Fitting a nanobody to a VRR-NUC domain protein

A surface that mixes oily side chains with charged ones poses two problems at once. A binder has to cover the nonpolar part closely enough to displace water, yet any charge it buries needs a new partner. Our target, a VRR-NUC domain-containing protein from Veillonella, offers such a surface where its strands meet its helices. The structures and binding effects that follow, however plausible, are computed predictions and have not been measured.

The target sequence is: MIEKDIERWLGIQLKKLGCIYMKFVSPGNDGVPDRIVVLPGGSVIFVELKDKKGVLMANQRIQVARLRKQGALVFVITGMVEAKLFVDDMERVIHELSSTRIPGNSHTTNH

The starting nanobody is: QVQLAESGGGLVQAGGSLRLSCAASGRTSLLLAMGWFRQAPGKERDFVAGILTPGTTTYYADSVKGRFTITRDNYKNTLYLQMDSLKPEDTAVYYCKGQVANSRGAGSADVWGQGTLVTVSS

Modelled complex:
């Protein structure tokens, strides 16, 4: 199964969970993760997909490390098995978040 | 609100092992992910390891792969970092981080513990 097939499958699954799944491009910053994922509620995750033979190139390792250092959630998913495990985790966390009521507040008073 | 408290730091000889804990309290059902960061003397804080809160999806900095293991006990809401084959370069204050989802439209917010010192002597 090639990377393109895994990417298509993952996009379908994440959209079924209510996520926005988009290509991420940053001109001049080669190696940024391929995809940005926006969860219900607005949380953002970056995803880099590799087929089972794929490895991160040096520029990709640099960009992943930079994003993680800033606290961003960046997942490198290699092959369909890891993709399925990731979707299982995402389904579970999204379900937990959707069942948790966040109190309505028209003001940000938590400073 | 989520509060994080680290424990388990200390002095250990190179080649030794140490396990860090991070207890989460408050609205822990809002945690999307958790992780460990560390700050060595004179350096910027850097990523060590992370986990999605269901506990299956983990990821590691290259420098700790194969030596460190991140796990989470969902019943205790406690994050662990098992550190094996410790090197003097691992000396740092280790911080627990939680990524808390919120409904205020800006995505998630970070919460941090106060840190626990790990010193690895040669």
């Amino acid at each position: 199964m090639i990377e393109k097939d895994i990417e298509r499958w993952l996009g379908i699954q994440l959209k079924k969970l209510g996520c926005i799944y988009m290509k991420f491009v940053s001109p001049g910053n080669d190696g940024v993760p391929d995809r940005i994922v926006v969860l219900p509620g607005g949380s953002v995750i970056f995803v880099e997909l590799k087929d089972k033979k794929g490895v991160l190139m040096a520029n990709q390792r640099i960009q992943v490390a930079r994003l993680r250092k800033q606290g961003a959630l960046v997942f490198v998913i290699t092959g369909m098995v890891e993709a399925k495990l990731f979707v299982d985790d995402m389904e579970r966390v999204i379900h937990e978040l959707s069942s948790t009521r966040i109190p309505g507040n028209s003001h940000t008073t938590n400073h | 609100q989520v509060q994080l408290a680290e424990s388990g730091g200390g002095l250990v000889q190179a080649g030794g092992s140490l396990r860090l804990s991070c207890a989460a309290s408050g609205r822990t059902s809002l945690l999307l992910a958790m992780g460990w960061f560390r700050q060595a003397p004179g350096k910027e804080r850097d990523f060590v390891a992370g986990i999605l809160t269901p506990g299956t999806t983990t990821y590691y900095a290259d420098s700790v792969k194969g030596r460190f293991t991140i796990t989470r006990d969902n019943y205790k809401n406690t994050l662990y970092l098992q550190m094996d084959s410790l090197k003097p370069e691992d000396t740092a204050v280790y911080y627990c981080k939680g990524q808390v989802a919120n409904s205020r439209g800006a995505g998630s917010a970070d919460v941090w513990g106060q840190g626990t010192l790990v010193t690895v002597s040669s």

Numbering runs sequentially along each chain, not by an antibody scheme. At the start, the binder's CDR1 and CDR2 loops cover the target's Leu73, Phe75, Phe86 and Val93, and CDR2 hydrogen bonds to its Asp89. Framework residues meet the target's Arg68 and Lys69, while CDR3 reaches its Gly71 and Leu97. Each design is made from, and compared with, the best so far, which we call the template. Edits always refer to the binder.

As far as predicted binding goes, P54K with N102H is beneficial. In CDR2, Pro54 lies against the target's Asp89, Arg92 and Val93, and the longer lysine trades Asp89 for Glu96. In CDR3, Asn102 only grazes the target's Gly41, whereas histidine packs against its Gly42 and Ser43 and makes a backbone hydrogen bond to Ser43. That added anchor may explain the gain, though this design cannot separate the edits. Both enter the template.

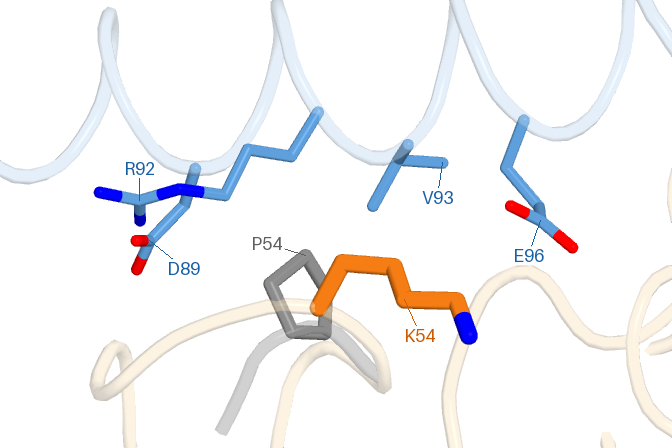
P54K beside the target's Asp89, Arg92, Val93 and Glu96, with the old side chain in gray, the new one in orange and target residues in blue. Dashes in these pictures mark polar contacts in a single prediction; the discussion ignores those that don't recur across predictions.

Once Y59V and R104L are introduced, the binder is predicted to be much weaker. Valine at CDR2 position 59 still touches the target's Arg68 and Phe75, but offers less surface than tyrosine and no polar group. In CDR3, leucine cannot make Arg104's hydrogen bond to the target's Leu97 backbone. Framework contacts with the target's Arg68 and Lys69 also disappear. Either edit could be responsible, and neither is kept.

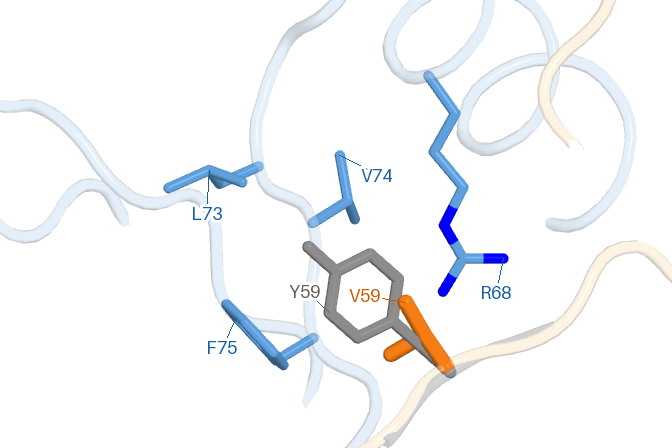
Y59V with the target's Arg68, Leu73, Val74 and Phe75.

The design carrying L32H and S108G falls far below the template in predicted binding. No reliable pose emerges, so we can reason only from the old contacts. CDR1's Leu32 sits among the target's Leu39, Leu73 and Val93, where a polar imidazole would probably fit poorly. CDR3's Ser108 has no lasting contact, although glycine could loosen that loop.

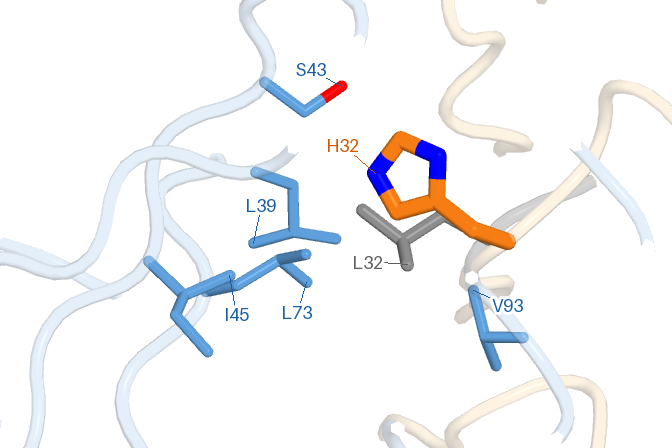
L32H with the target's Leu39, Ser43, Ile45, Leu73 and Val93.

If the binder is given G50D, it will likely bind far worse. Gly50, at the base of CDR2, makes no consistent contact, and the aspartate just brushes the target's Leu73. The binder's Leu52 and Tyr59 gain contacts, while its Asp46 and Tyr60 lose theirs with the target's Lys69 and Arg68. These surroundings may not accommodate the added bulk and charge. The template stands.

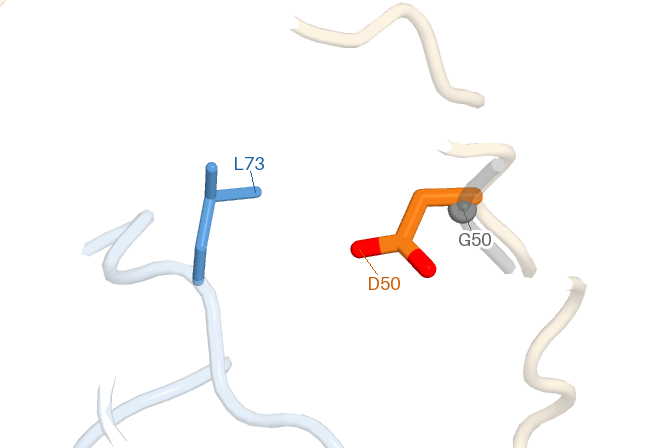
G50D beside the target's Leu73.

The sequence containing A106S is predicted to bind about as tightly as the template. This CDR3 alanine has no regular partner, and serine only skims the target's Ile102. A hydroxyl at the edge of an interface can stay hydrated, which probably explains the indifference. The edit is not adopted here.

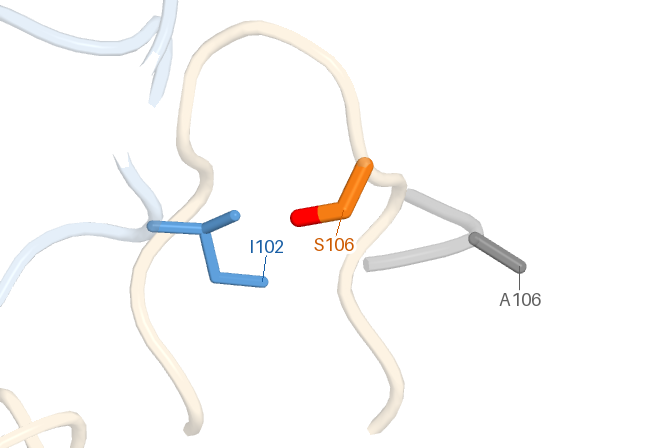
A106S near the target's Ile102, with the old binder laid onto the new pose.

For predicted binding, Y59N with R104Y is strongly detrimental. Asn59 hydrogen bonds to the target's Arg68 and Val76 backbone and still touches its Phe75. Tyr104 retains the bond to the target's Leu97 backbone, adds one to Arg101, and packs against Thr100 and Arg101. The binder's Asp46 and Tyr60 again lose their contacts, but the contacts overall do not explain so large a drop. New hydrogen bonds are no guarantee of improvement.

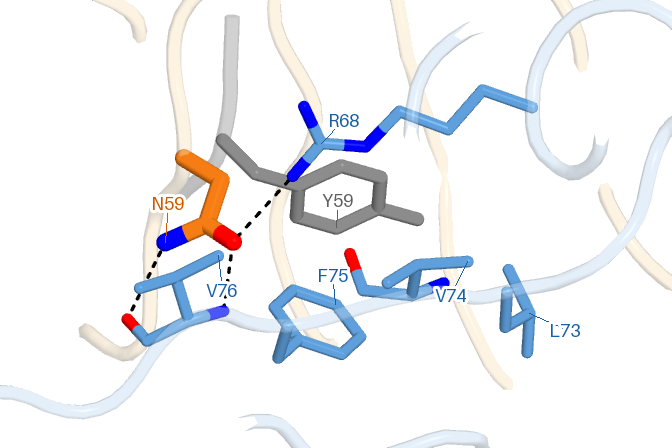
Y59N with the target's Arg68, Leu73, Val74, Phe75 and Val76.

With L52R in place, the modelled binder becomes much weaker, and it cannot be placed on the target with confidence. CDR2's Leu52 normally rests on the target's Phe75 and Phe86. Arginine brings a long, charged side chain to this aromatic patch, and it probably neither fits nor repays the cost of shedding water.

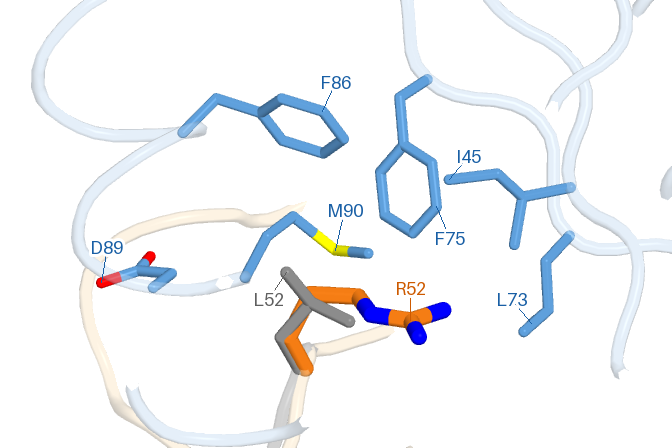
L52R laid onto the earlier design's pose, among the target's Ile45, Leu73, Phe75, Phe86, Asp89 and Met90.

The binder carrying G55L badly underperforms the template in predicted binding, again without a dependable pose. Gly55 makes only glancing contact with the target's Asp89 and Arg92, so little direct contact is at stake. Glycine, however, allows backbone angles and close approaches that other residues resist, and the CDR2 turn may need that freedom.

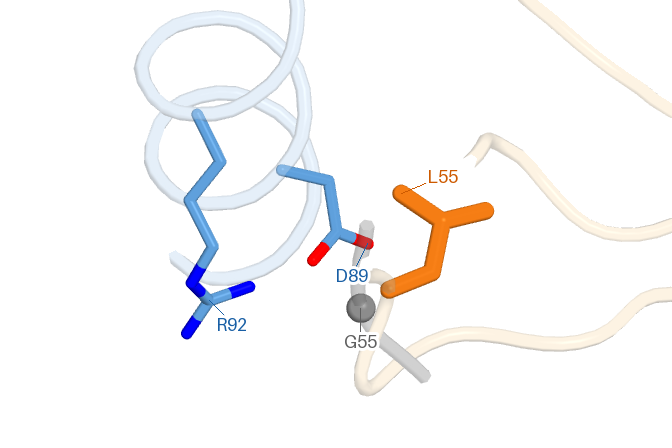
G55L beside the target's Asp89 and Arg92.

Given T56Y and T57N, the binder is expected to bind far worse. Both CDR2 threonines hydrogen bond to the target's Asp89, and neither replacement does. Tyr56 instead packs on the target's Leu85, and Asn57 bonds to its Val76 backbone. The whole pose shifts, giving CDR1 new contacts but breaking the salt bridge from the binder's Glu44 to the target's Lys69. Losing the grip on Asp89 is a plausible cause.

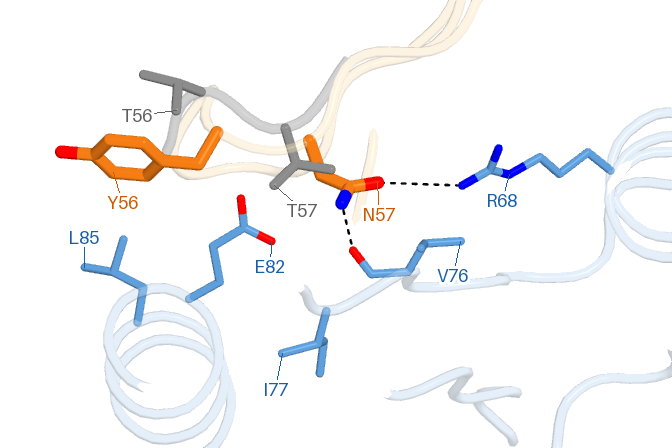
T56Y and T57N near the target's Arg68, Val76, Ile77, Glu82 and Leu85, with the old binder laid onto the new pose.

The sequence containing S29D, S103P and S108P binds more loosely in the prediction. CDR1's Ser29 touches the target's Glu96 and hydrogen bonds to its Thr100. Aspartate keeps only packing with Thr100, perhaps because Glu96 repels it. Neither CDR3 proline makes substantial contact, but the binder's His102 loses its hold on the target's Gly42 and Ser43, as might happen if proline reshapes the loop. The template is unchanged.

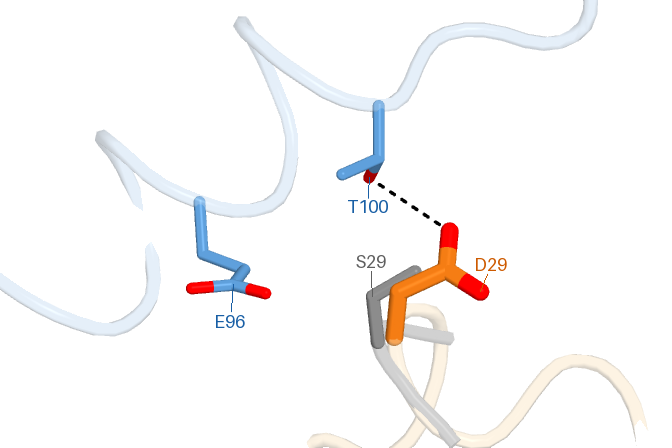
S29D with the target's Glu96 and Thr100.

As far as computed binding goes, L30E with G55R is very damaging, and no trustworthy pose results. CDR1's Leu30 only brushes the target's Leu97 and Thr100. Arginine at 55 might seem a good partner for the target's Asp89, but its Arg92 is also close. The result agrees with CDR2 needing glycine there, although the glutamate may contribute.

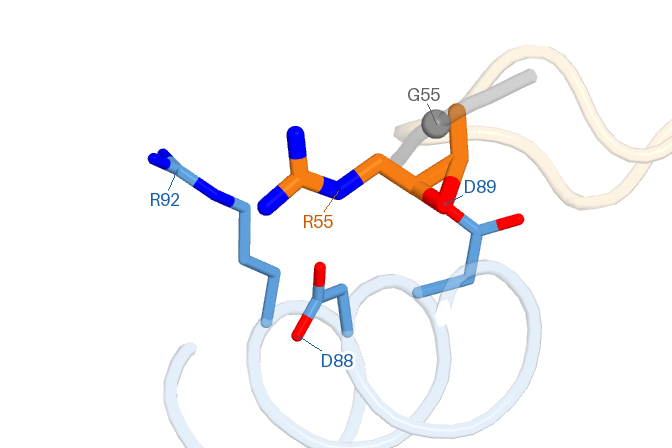
G55R with the target's Asp88, Asp89 and Arg92.

Once G50D, Y59T and A106S are introduced together, the binder is predicted to be tighter. Asp50 now packs against the target's Phe75. Thr59 keeps contact with that ring and hydrogen bonds to the target's Arg68, while Ser106 has no steady partner. The binder's Leu32 also gains the target's Ile45. Its Asp46 and Tyr60 lose their contacts here too, so those appear dispensable.

Recall that G50D alone is very harmful and A106S alone is neutral. Replacing the bulky tyrosine with threonine may make room for the aspartate, but Y59T is never tested by itself. The effect of an edit can depend on its company. All three enter the template.

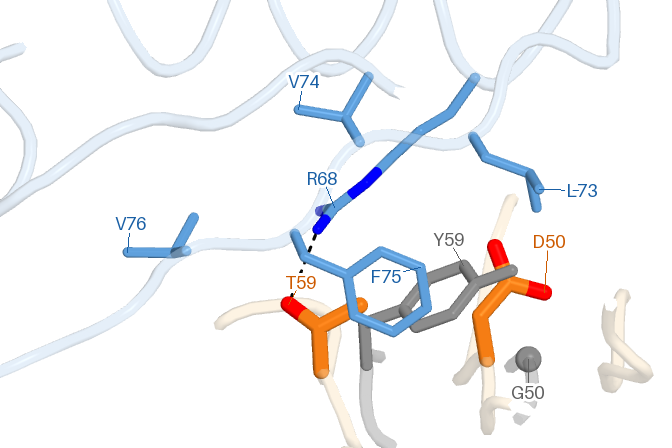
Y59T and G50D with the target's Arg68, Leu73, Val74, Phe75 and Val76.

The design carrying L30G roughly matches the template in predicted binding. Leucine's light touch on the target's Leu97 and Thr100 shrinks to a trace on Leu97, and the binder's Asp50 slips off the target's Phe75. Since removing the whole side chain costs nothing evident, Leu30 seems peripheral. With no gain, the template keeps it.

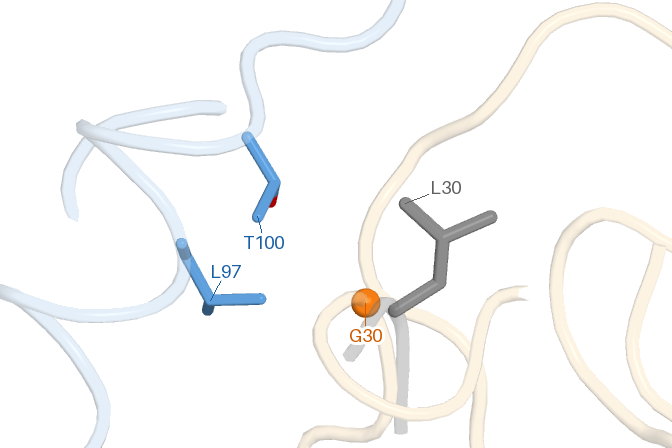
L30G with the target's Leu97 and Thr100.

If the binder is given L30I and K97G, it will probably bind much worse. Isoleucine, like leucine, just grazes the target's Leu97. Glycine at the base of CDR3 removes Lys97's hydrogen bond to the target's Gly71 backbone, and the binder's Asp50, Leu52 and His102 also lose packing. Because position 30 tolerates even glycine, K97G is the likelier cause.

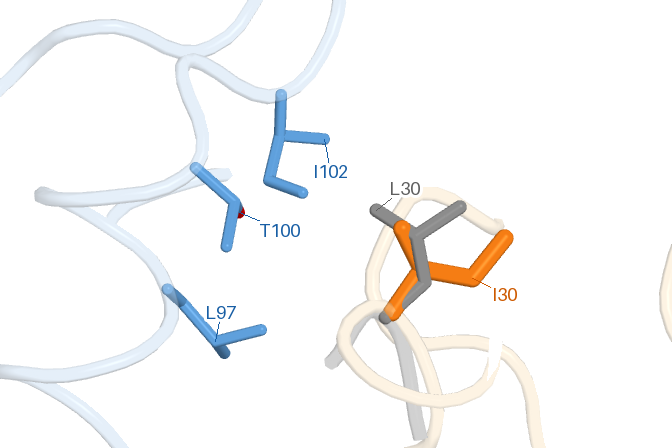
L30I with the target's Leu97, Thr100 and Ile102.

The sequence containing K54P, which restores the starting residue, is predicted to bind more tightly. Proline gives up the target's Glu96 and recovers Asp89, keeping Arg92 and Val93. The binder's Leu52 also gains contact with Asp89, and its Thr56 adds a hydrogen bond to that aspartate and packs on the target's Leu85. The rigid ring probably holds CDR2 in a shape that suits this helix. It also suggests that N102H supplied the first design's gain. The template takes back Pro54.

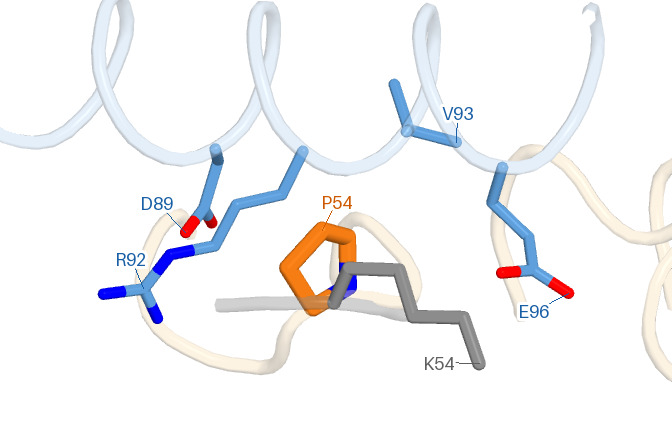
K54P with the target's Asp89, Arg92, Val93 and Glu96.

In terms of predicted binding, T57S is about neutral. Serine loses threonine's packing on the target's Phe75 and its side-chain hydrogen bond to Asp89, but retains the backbone bond and contact with Phe86. New hydrogen bonds may compensate, one from the binder's Gly55 backbone to Asp89 and another from its Thr59 to the target's Val76 backbone. Thr57 stays.

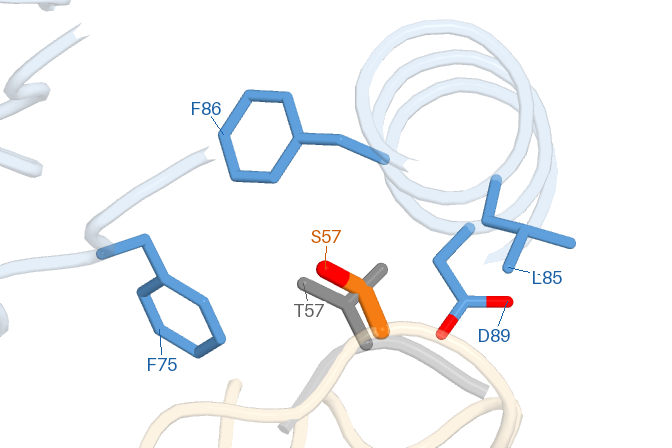
T57S with the target's Phe75, Leu85, Phe86 and Asp89.

After R27W, L52Y and G55S, the binder is predicted to be far weaker and has no well-defined pose. CDR1's Arg27 has only marginal contact with the target's Thr100. Tyrosine may be too large for Leu52's place against the target's Phe75, Phe86 and Asp89, and even serine may disturb the turn at Gly55. The three effects cannot be separated.

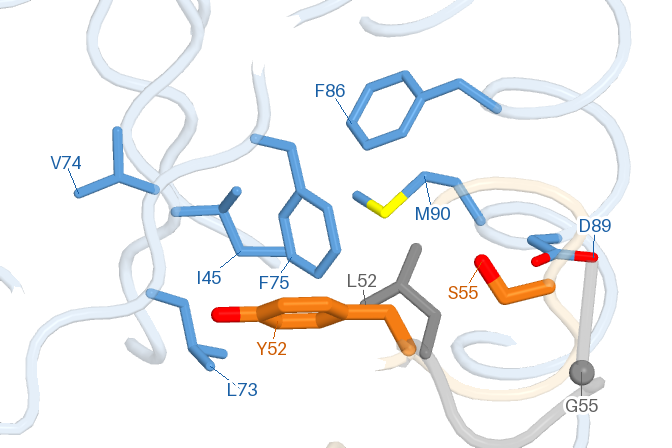
L52Y and G55S laid onto the earlier design's pose, near the target's Ile45, Leu73, Phe75, Phe86, Asp89 and Met90.

The binder carrying L52N, P54T and S103I falls far short of the template in computed binding, and its placement is likewise uncertain. Asparagine would put a polar amide against the target's Phe75 and Phe86, while threonine removes the proline ring beside its Asp89, Arg92 and Val93. Ser103 has no stable contact to lose, so suspicion falls mainly on the CDR2 edits.

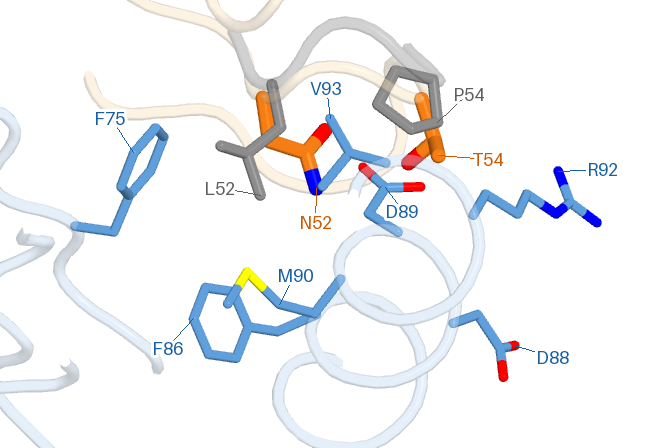
L52N and P54T laid onto the earlier design's pose, near the target's Phe75, Phe86, Asp89, Met90, Arg92 and Val93.

With L31R and T57N, the binder is likely to bind far worse. Arginine loses CDR1 Leu31's faint contact with the target's Val93. Asn57 still touches the target's Phe75 and Phe86 and hydrogen bonds to Asp89, but lacks the backbone bond that both threonine and serine make. The binder's His102 also loses its bond to the target's Ser43, and new contacts from its Thr59 and Gly107 apparently do not compensate. Neither edit is kept.

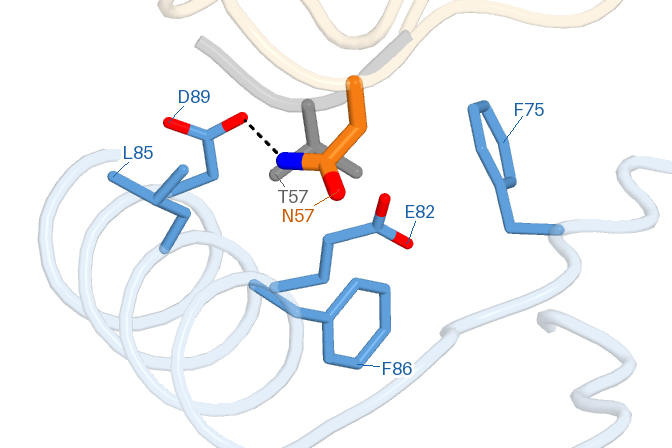
T57N with the target's Phe75, Glu82, Leu85, Phe86 and Asp89.

The best design overall is the template left by K54P, which differs from the start by G50D, Y59T, N102H and A106S. It has a confidently modelled interface and is predicted to bind far better than the starting nanobody.

Its sequence is: QVQLAESGGGLVQAGGSLRLSCAASGRTSLLLAMGWFRQAPGKERDFVADILTPGTTTTYADSVKGRFTITRDNYKNTLYLQMDSLKPEDTAVYYCKGQVAHSRGSGSADVWGQGTLVTVSS

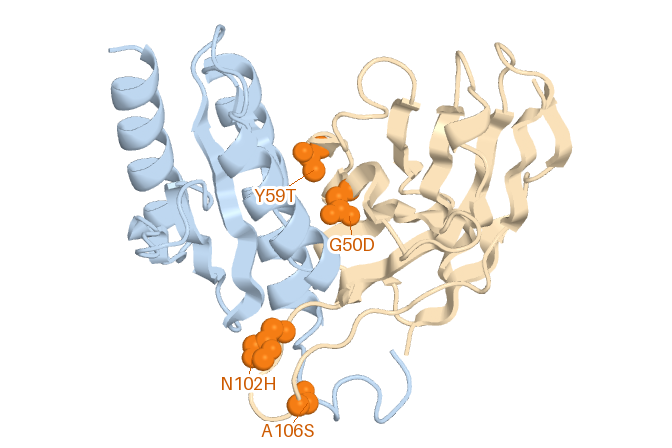
The final complex, with the target in pale blue, the binder in pale orange and the side chains that differ from the start as orange spheres.

What, then, does this target want? The predictions favor leucines at binder positions 32 and 52, the first against the target's Ile45, Leu73 and Val93 and the second against its Phe75 and Phe86. They favor a compact CDR2 turn around the target's Asp89, with proline at 54, glycine at 55, threonine at 56 and threonine or serine at 57. Aspartate at 50 is favored only in the combination that includes threonine at 59, which bonds to the target's Arg68. In CDR3, the preferred designs keep Lys97 bonded to the target's Gly71 and His102 against its Gly42 and Ser43. Binder positions 30 and 106 appear more forgiving.

The predictions argue against charged, polar or bulkier replacements for the two central leucines, any of the tested side chains at 55, and changes that pull CDR2 away from the target's Asp89 or CDR3 away from its Ser43. Several of these warnings rest on edits made together, so they are firmest for L52R and G55L, each tested alone.